The target is an HPr family phosphocarrier protein from the Bacteroidota/Chlorobiota group.

Target sequence: MITKKVTVRMKAGLHARPSSMLVKTASGFVSDFMIELQGYRINGKSILGIMMLAAECGTELQLMMDGPDEHEAMDAVVRLFAANFSEEGEAQERGEERGDEKGDDHGDEKGDDHG

Starting minibinder: DLREDFYDRLVYQLRQLKRKSPKLQEKYRKKLEKFNEKHGDNGSDKEIRAFMKEMDALYDKLMAQ

In silico complex, binder last:
């Protein structure tokens, strides 16, 4: 079992979207994942569990991983916190390009330019 | 979208109750824990809508104290 402290850096705190990302990431590992806030411990693979933390920006959490892949699991989760749950990543996909376009022709028409 | 709205509302309400009184937050959280024990993350849309109404009513009642 290994432990590490992280801080919630999102202005909106651990709300639905980052919590879903956290559960999805942690569920890819075999290790048990628990999160503790001042003696209140929850299962980090349960989205309602995470919601009950109600962690706001600036909250420090203790992460606990226990299992055969605990180091990989910890690294993945710590990266989520360090990247502020990839909020820019989602919006940054290709902001310049805007990937939507349109037209109403989609898969095919990409018209002359795409094609 | 129903589930994201549900979760975001729960988190907002939990935070407001904590700022008013940790005791009130605990009352709210206990009801949420019972829902979690019964349904986990697998509640139906109908069950979630009904629970949202209950939690909104509970929230208003607790914030009025």
């Amino acid at each position: 079992m290994i432990t590490k402290k992280v801080t919630v850096r999102m202005k909106a705190g651990l709300h639905a979207r980052p919590s879903s990302m956290l559960v999805k990431t942690a569920s890819g590992f075999v290790s048990d994942f628990m999160i503790e806030l001042q003696g209140y411990r929850i299962n980090g693979k349960s989205i309602l569990g995470i919601m009950m933390l109600a962690a706001e920006c600036g909250t420090e959490l203790q992460l606990m991983m226990d299992g055969p892949d605990e180091h990989e699991a910890m690294d993945a989760v710590v990266r989520l916190f360090a990247a502020n749950f990839s909020e820019e990543g989602e919006a940054q996909e290709r902001g310049e390009e805007r990937g939507d376009e349109k037209g109403d022709d989609h898969g095919d028409e990409k018209g002359d330019d795409h094609g | 979208d129903l589930r994201e709205d549900f979760y975001d509302r729960l988190v907002y309400q939990l935070r407001q109750l904590k700022r008013k009184s940790p005791k009130l937050q605990e009352k709210y959280r206990k009801k949420l824990e019972k829902f979690n024990e019964k349904h986990g993350d697998n509640g139906s849309d109908k069950e979630i809508r009904a629970f949202m109404k209950e939690m909104d009513a509970l929230y208003d009642k607790l914030m009025a104290q």

All structures and effects on binding described here are computed predictions, not laboratory measurements.

Consider Q16K, at a helix 1 glutamine of the binder that makes no lasting contact with the target. Does it raise, lower, or preserve binding?

Result: Predicted binding is roughly preserved, and the starting design stays. Lys16 makes no lasting contact either, which probably explains the indifference.

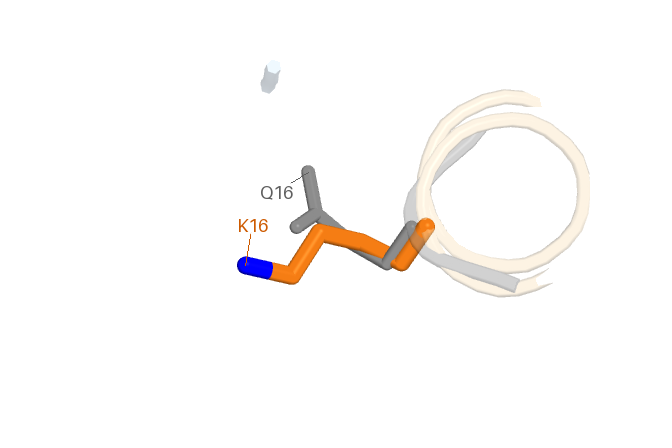
Q16K, with the old side chain gray and the new one orange; target residues, blue in other close-ups, are too distant to appear. Throughout, dashed lines are the polar contacts of just the one model drawn; some don't hold up in repeat predictions, and the text doesn't count them.

Binder Leu14, in helix 1, rests against target Ala54. Does L14F reduce affinity?

Result: Yes, predicted affinity falls, so leucine stays. Phe14 reaches target Met52 as well as Ala54, while binder Arg29 stops packing against Met52. The larger ring may crowd this patch.

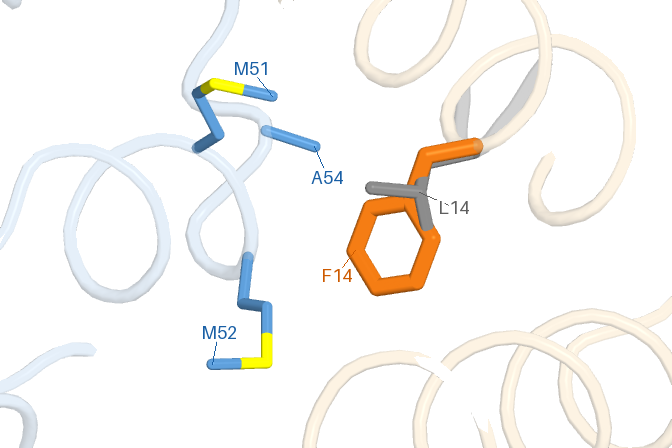
L14F beside target Met51, Met52 and Ala54.

Binder Tyr7, in helix 1, lies against target Ala16, Ile47, Leu48 and Met51, and the binder's loop residue Asp41 touches Ile47. Which way does affinity move with Y7R and D41S?

Result: Sharply downward in the prediction, and both are dropped. The mutant cannot be placed reliably on the target. A charge may suit Tyr7's nonpolar patch poorly, but either replacement could be responsible.

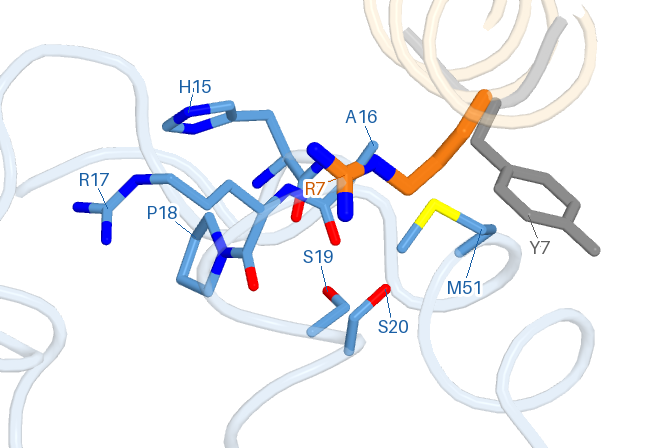
Y7R, with the mutant laid onto the earlier design's pose, near target His15, Ala16, Arg17 and Met51.

Binder Arg15 hydrogen-bonds to the backbone of target Ala12 and Ala55 and touches Glu56, while binder Asn36, in helix 2, meets target Leu48. Are R15E and N36L together harmful or helpful to the complex?

Result: Very harmful, as modelled, and neither is kept. No dependable binding arrangement emerges. Repulsion between the new glutamate and target Glu56 is plausible, though the two effects cannot be separated.

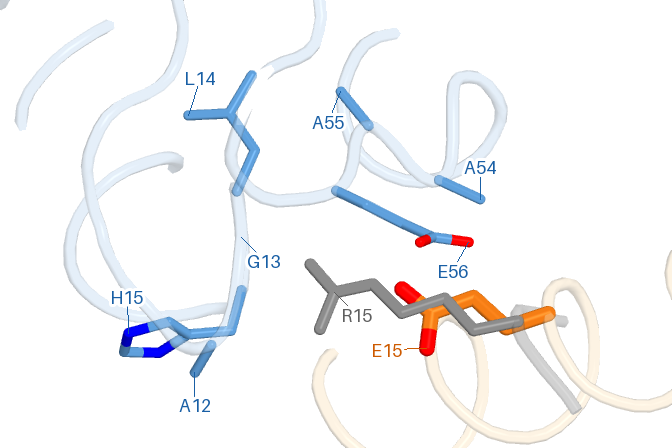
R15E near target Ala12, Ala55 and Glu56.

Is the binder improved by Y7V, which removes the ring lying against target Ala16, Ile47, Leu48 and Met51?

Result: It appears not; predicted binding worsens and the binder's placement becomes uncertain. Valine is nonpolar but probably too short to cover this patch. Tyr7 stays.

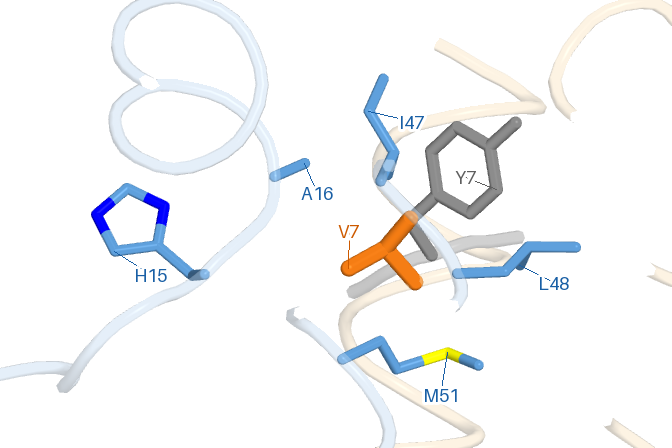
Y7V among target Ala16, Ile47, Leu48 and Met51.

Consider V11A with N36H, where binder Val11 in helix 1 touches target Met51 and Asn36 touches target Leu48. Does the pair raise, lower, or preserve binding?

Result: It roughly preserves predicted binding and is not adopted. Ala11 only grazes target Met51, whereas His36 hydrogen-bonds to target Ser46 and lies against Leu48 and Met52. A loss and a gain may cancel.

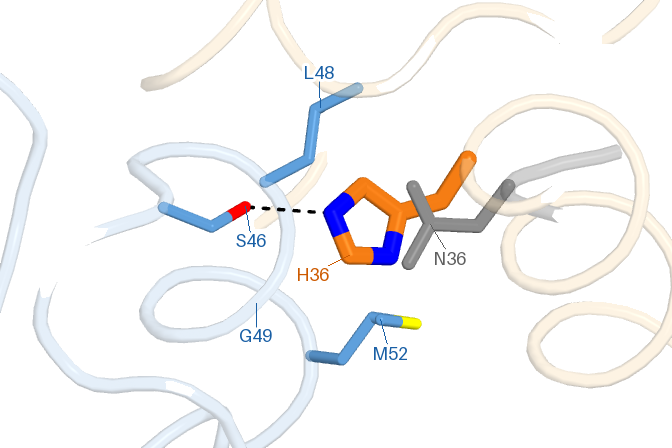
N36H beside target Ser46, Leu48, Gly49 and Met52.

Binder Val11 and Leu14 contact target Met51 and Ala54, respectively. Does V11Y with L14F reduce affinity?

Result: No, predicted affinity rises, making this the best design so far. Tyr11 bridges two target loops, hydrogen-bonding to the backbone of Ala12 and Ala55 and nestling against target Gly13, Leu14, His15 and Ala54. Phe14 touches target Met52 and Ala54. Since L14F alone is unfavorable, the tyrosine likely supplies the gain.

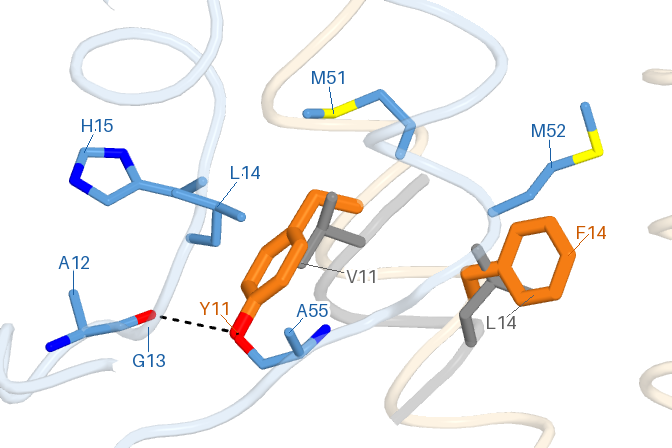
V11Y and L14F among target Ala12, Gly13, His15, Met52 and Ala55.

Binder Arg19, in helix 1, forms a salt bridge with target Glu56, and Glu33, in helix 2, leans on target Met52. Which direction does affinity move with R19K and E33K?

Result: Downward, as computed, so both are discarded. Lys19 holds no stable contact and Lys33 merely brushes target Met52. Lysine may lack arginine's reach, though either loss could matter.

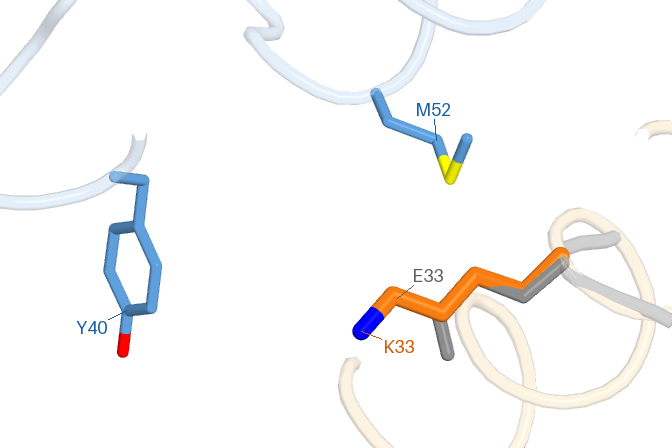
E33K near target Tyr40 and Met52.

Binder Asp8, in helix 1, hydrogen-bonds to target His15 and the backbone of Ala16. Is D8V harmful or helpful?

Result: It is predicted to be very harmful, and Asp8 stays. Val8 scarcely reaches target Ala16, and binder Arg19 loses its salt bridge. The likely cause is that valine's side chain cannot accept hydrogen bonds.

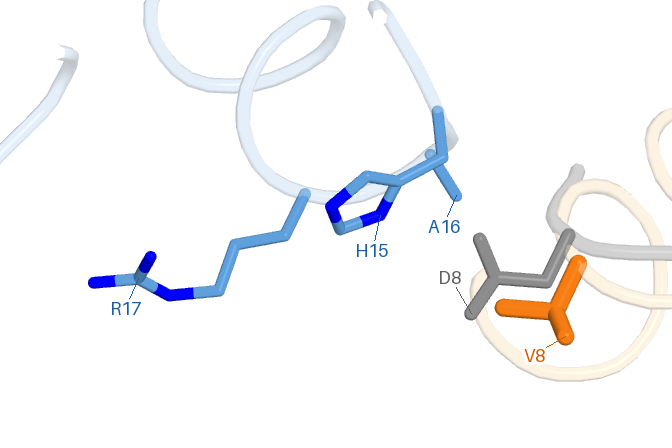
D8V beside target His15, Ala16 and Arg17.

Is the binder improved by N36K, at the asparagine resting on target Leu48?

Result: It appears so in the prediction, and Lys36 is carried forward. It still touches target Leu48 and adds a hydrogen bond to Ser46, while binder Phe14 gains contact with target Met51. A long carbon chain with a polar tip seems to suit this mixed surface.

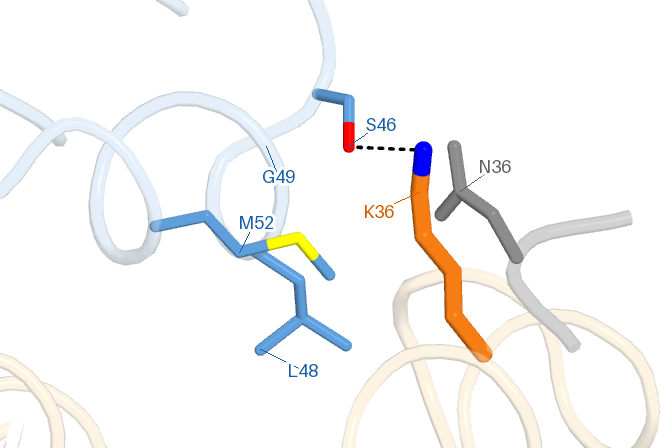
N36K beside target Ser46, Leu48, Gly49 and Met52.

Consider Q25Y, at a helix 2 glutamine that only skims target Met52 and Ala54. Does it raise, lower, or preserve binding?

Result: It raises predicted binding and joins the best design so far. Tyr25 hydrogen-bonds to the backbone of target Met52, a residue that binder Lys36 now also touches. The long, rigid side chain probably spans a gap that glutamine leaves open.

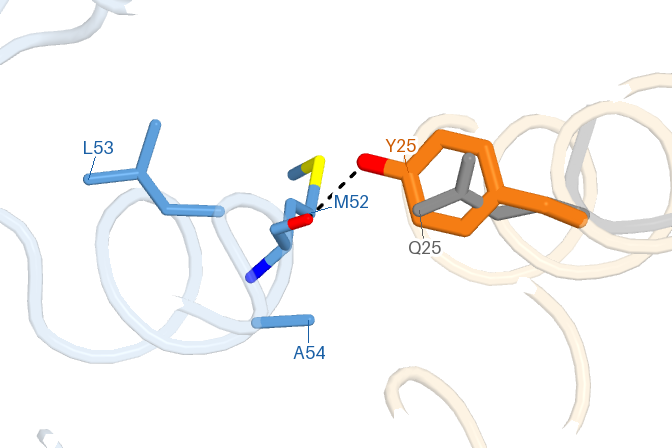
Q25Y near target Met52, Leu53 and Ala54.

In helix 1, binder Glu4 grazes target Ala16 and Arg17, and Phe14 lies against target Met51 and Met52. Does E4K with F14L reduce affinity?

Result: No, computed affinity rises, and both are kept. Lys4 only brushes the target, and binder Leu14 rests on target Met51. Binder Tyr11 gains packing against target Ala55, and Asp41 a hydrogen bond to the target's Leu48 backbone. The smaller leucine may let its neighbors settle, although the charge reversal could contribute.

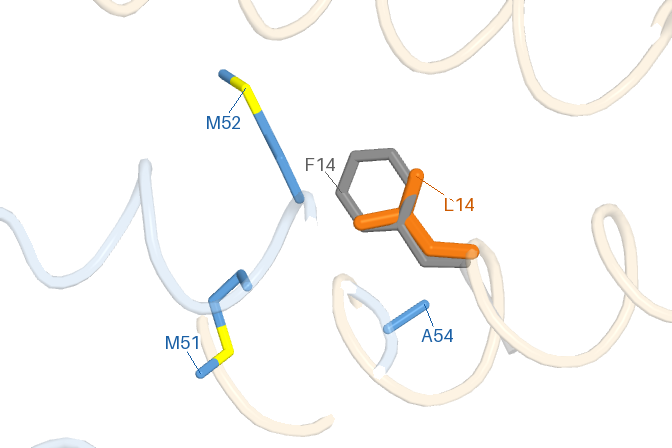
F14L beside target Met51, Met52 and Ala54.

Binder Lys4 skims target Ala16 and Gly115, while Asp41 hydrogen-bonds to target Ser46 and the backbone of Ile47 and Leu48. Which way does affinity move with K4H and D41T?

Result: Steeply downward, as modelled, and neither is retained. His4 remains peripheral, and Thr41 makes none of those hydrogen bonds. Aspartate suits the exposed backbone NH groups at the start of a helix, so its loss is the likelier cause, though it is not tested alone.

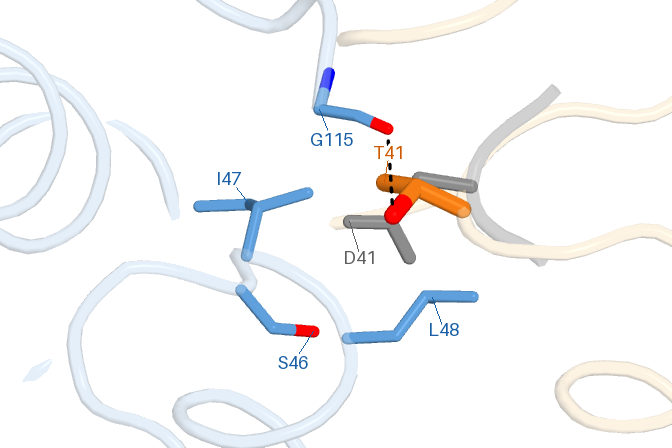
D41T, with the old binder laid onto the new pose, near target Ser46, Ile47, Leu48 and Gly115.

Binder Tyr11 sits between the target loops, bonded to the backbone of Ala12 and Ala55. Is Y11M harmful or helpful to the complex?

Result: Very harmful, by prediction, so Tyr11 stays. Met11 touches target His15, Met51 and Ala54 but lacks both bonds and the packing against target Gly13, Leu14 and Ala55. Binder Asp8 also loses its hydrogen bonds. A flexible chain apparently fills this space less well than a ring.

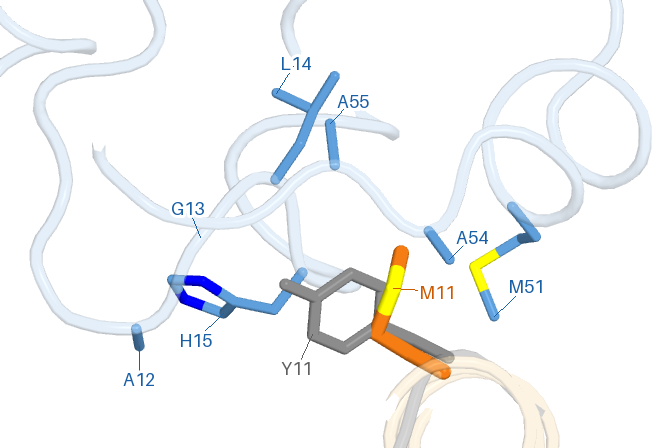
Y11M among target Ala12, Gly13, His15, Met51 and Ala55.

Is the binder improved by L14Q, at the leucine resting on target Met51?

Result: It appears not; predicted binding is much weaker, and leucine remains. Gln14 hydrogen-bonds to the target's Met51 backbone and touches Ala54, but that probably fails to repay the cost of burying a polar amide.

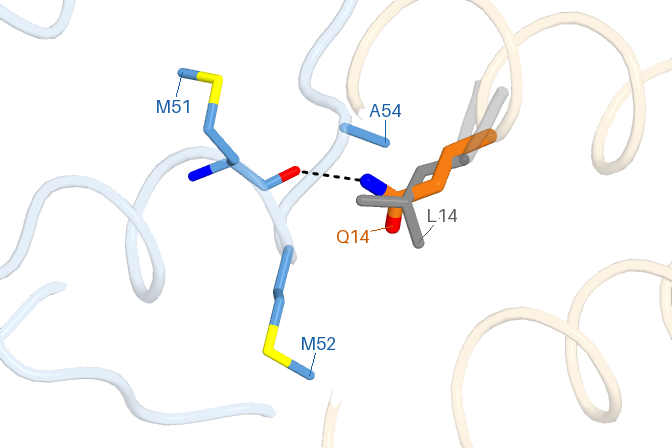
L14Q beside target Met51, Met52 and Ala54.

Consider L14F with K36H, where binder Leu14 touches target Met51 and Lys36 touches target Leu48 and Met52. Does the pair raise, lower, or preserve binding?

Result: It lowers expected binding and is set aside. Phe14 adds contact with target Met52 and His36 bonds to target Ser46, but binder Tyr11 stops packing against target Ala55. The decline fits the earlier hint of crowding by phenylalanine, though histidine may share responsibility.

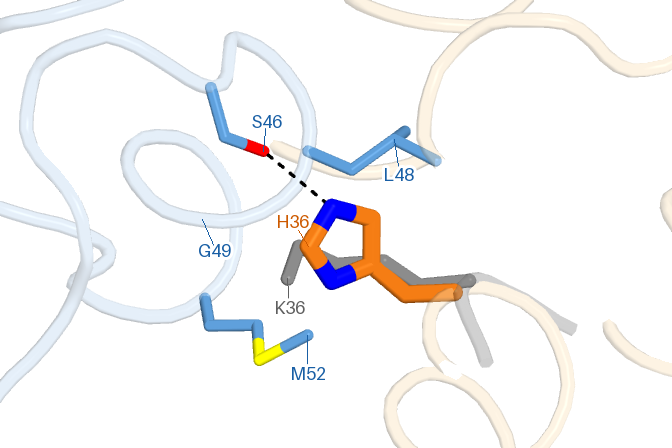
K36H beside target Ser46, Leu48, Gly49 and Met52.

Binder Tyr11 bonds to the target backbone at Ala12 and Ala55, and Tyr25 does so at Met52 while touching target Tyr40. Does Y11F with Y25L reduce affinity?

Result: No, predicted affinity stays about level, and the tyrosines are retained. Phe11 keeps the loop packing and adds target Met51, suggesting that the ring matters more than its hydroxyl. Leu25 has no lasting contact, but binder Arg29 takes up a bond to the target's Met52 backbone, perhaps compensating.

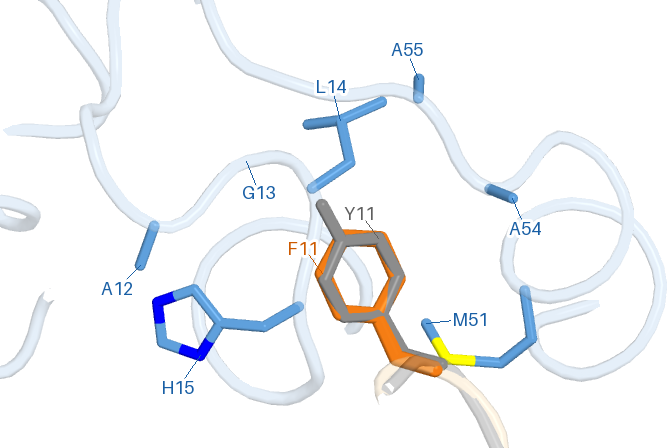
Y11F among target Gly13, Leu14, His15, Met51, Ala54 and Ala55.

The best design overall carries E4K, V11Y, Q25Y and N36K. It is predicted to bind far better than the starting design, with a confidently modelled interface.

Final sequence: DLRKDFYDRLYYQLRQLKRKSPKLYEKYRKKLEKFKEKHGDNGSDKEIRAFMKEMDALYDKLMAQ

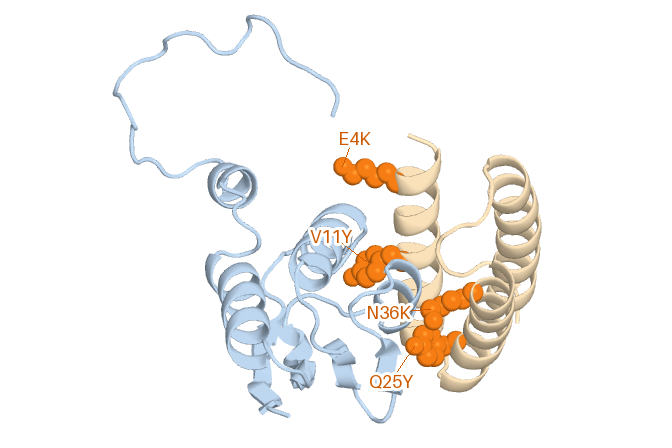
The final complex, with the target pale blue, the binder pale orange and side chains that differ from the start as orange spheres.

What does this target want from a binder? The predictions favor nonpolar cover for target Ile47, Leu48, Met51 and Met52, including a large ring at binder position 7 and leucine at 14, together with an aromatic ring at 11 between the target loops. Around that core they favor well-placed polar groups: Asp8 at target His15 and Ala16, Tyr25 at the target's Met52 backbone, and Lys36 lying along target Leu48 and Met52. Paired replacements also suggest keeping binder Asp41 by target Ser46, and binder Arg15 and Arg19 by target Glu56.

The predictions disfavor valine at binder position 7 or 8, methionine at 11, and glutamine or phenylalanine at 14, where extra contacts do not make up for a polar or oversized side chain.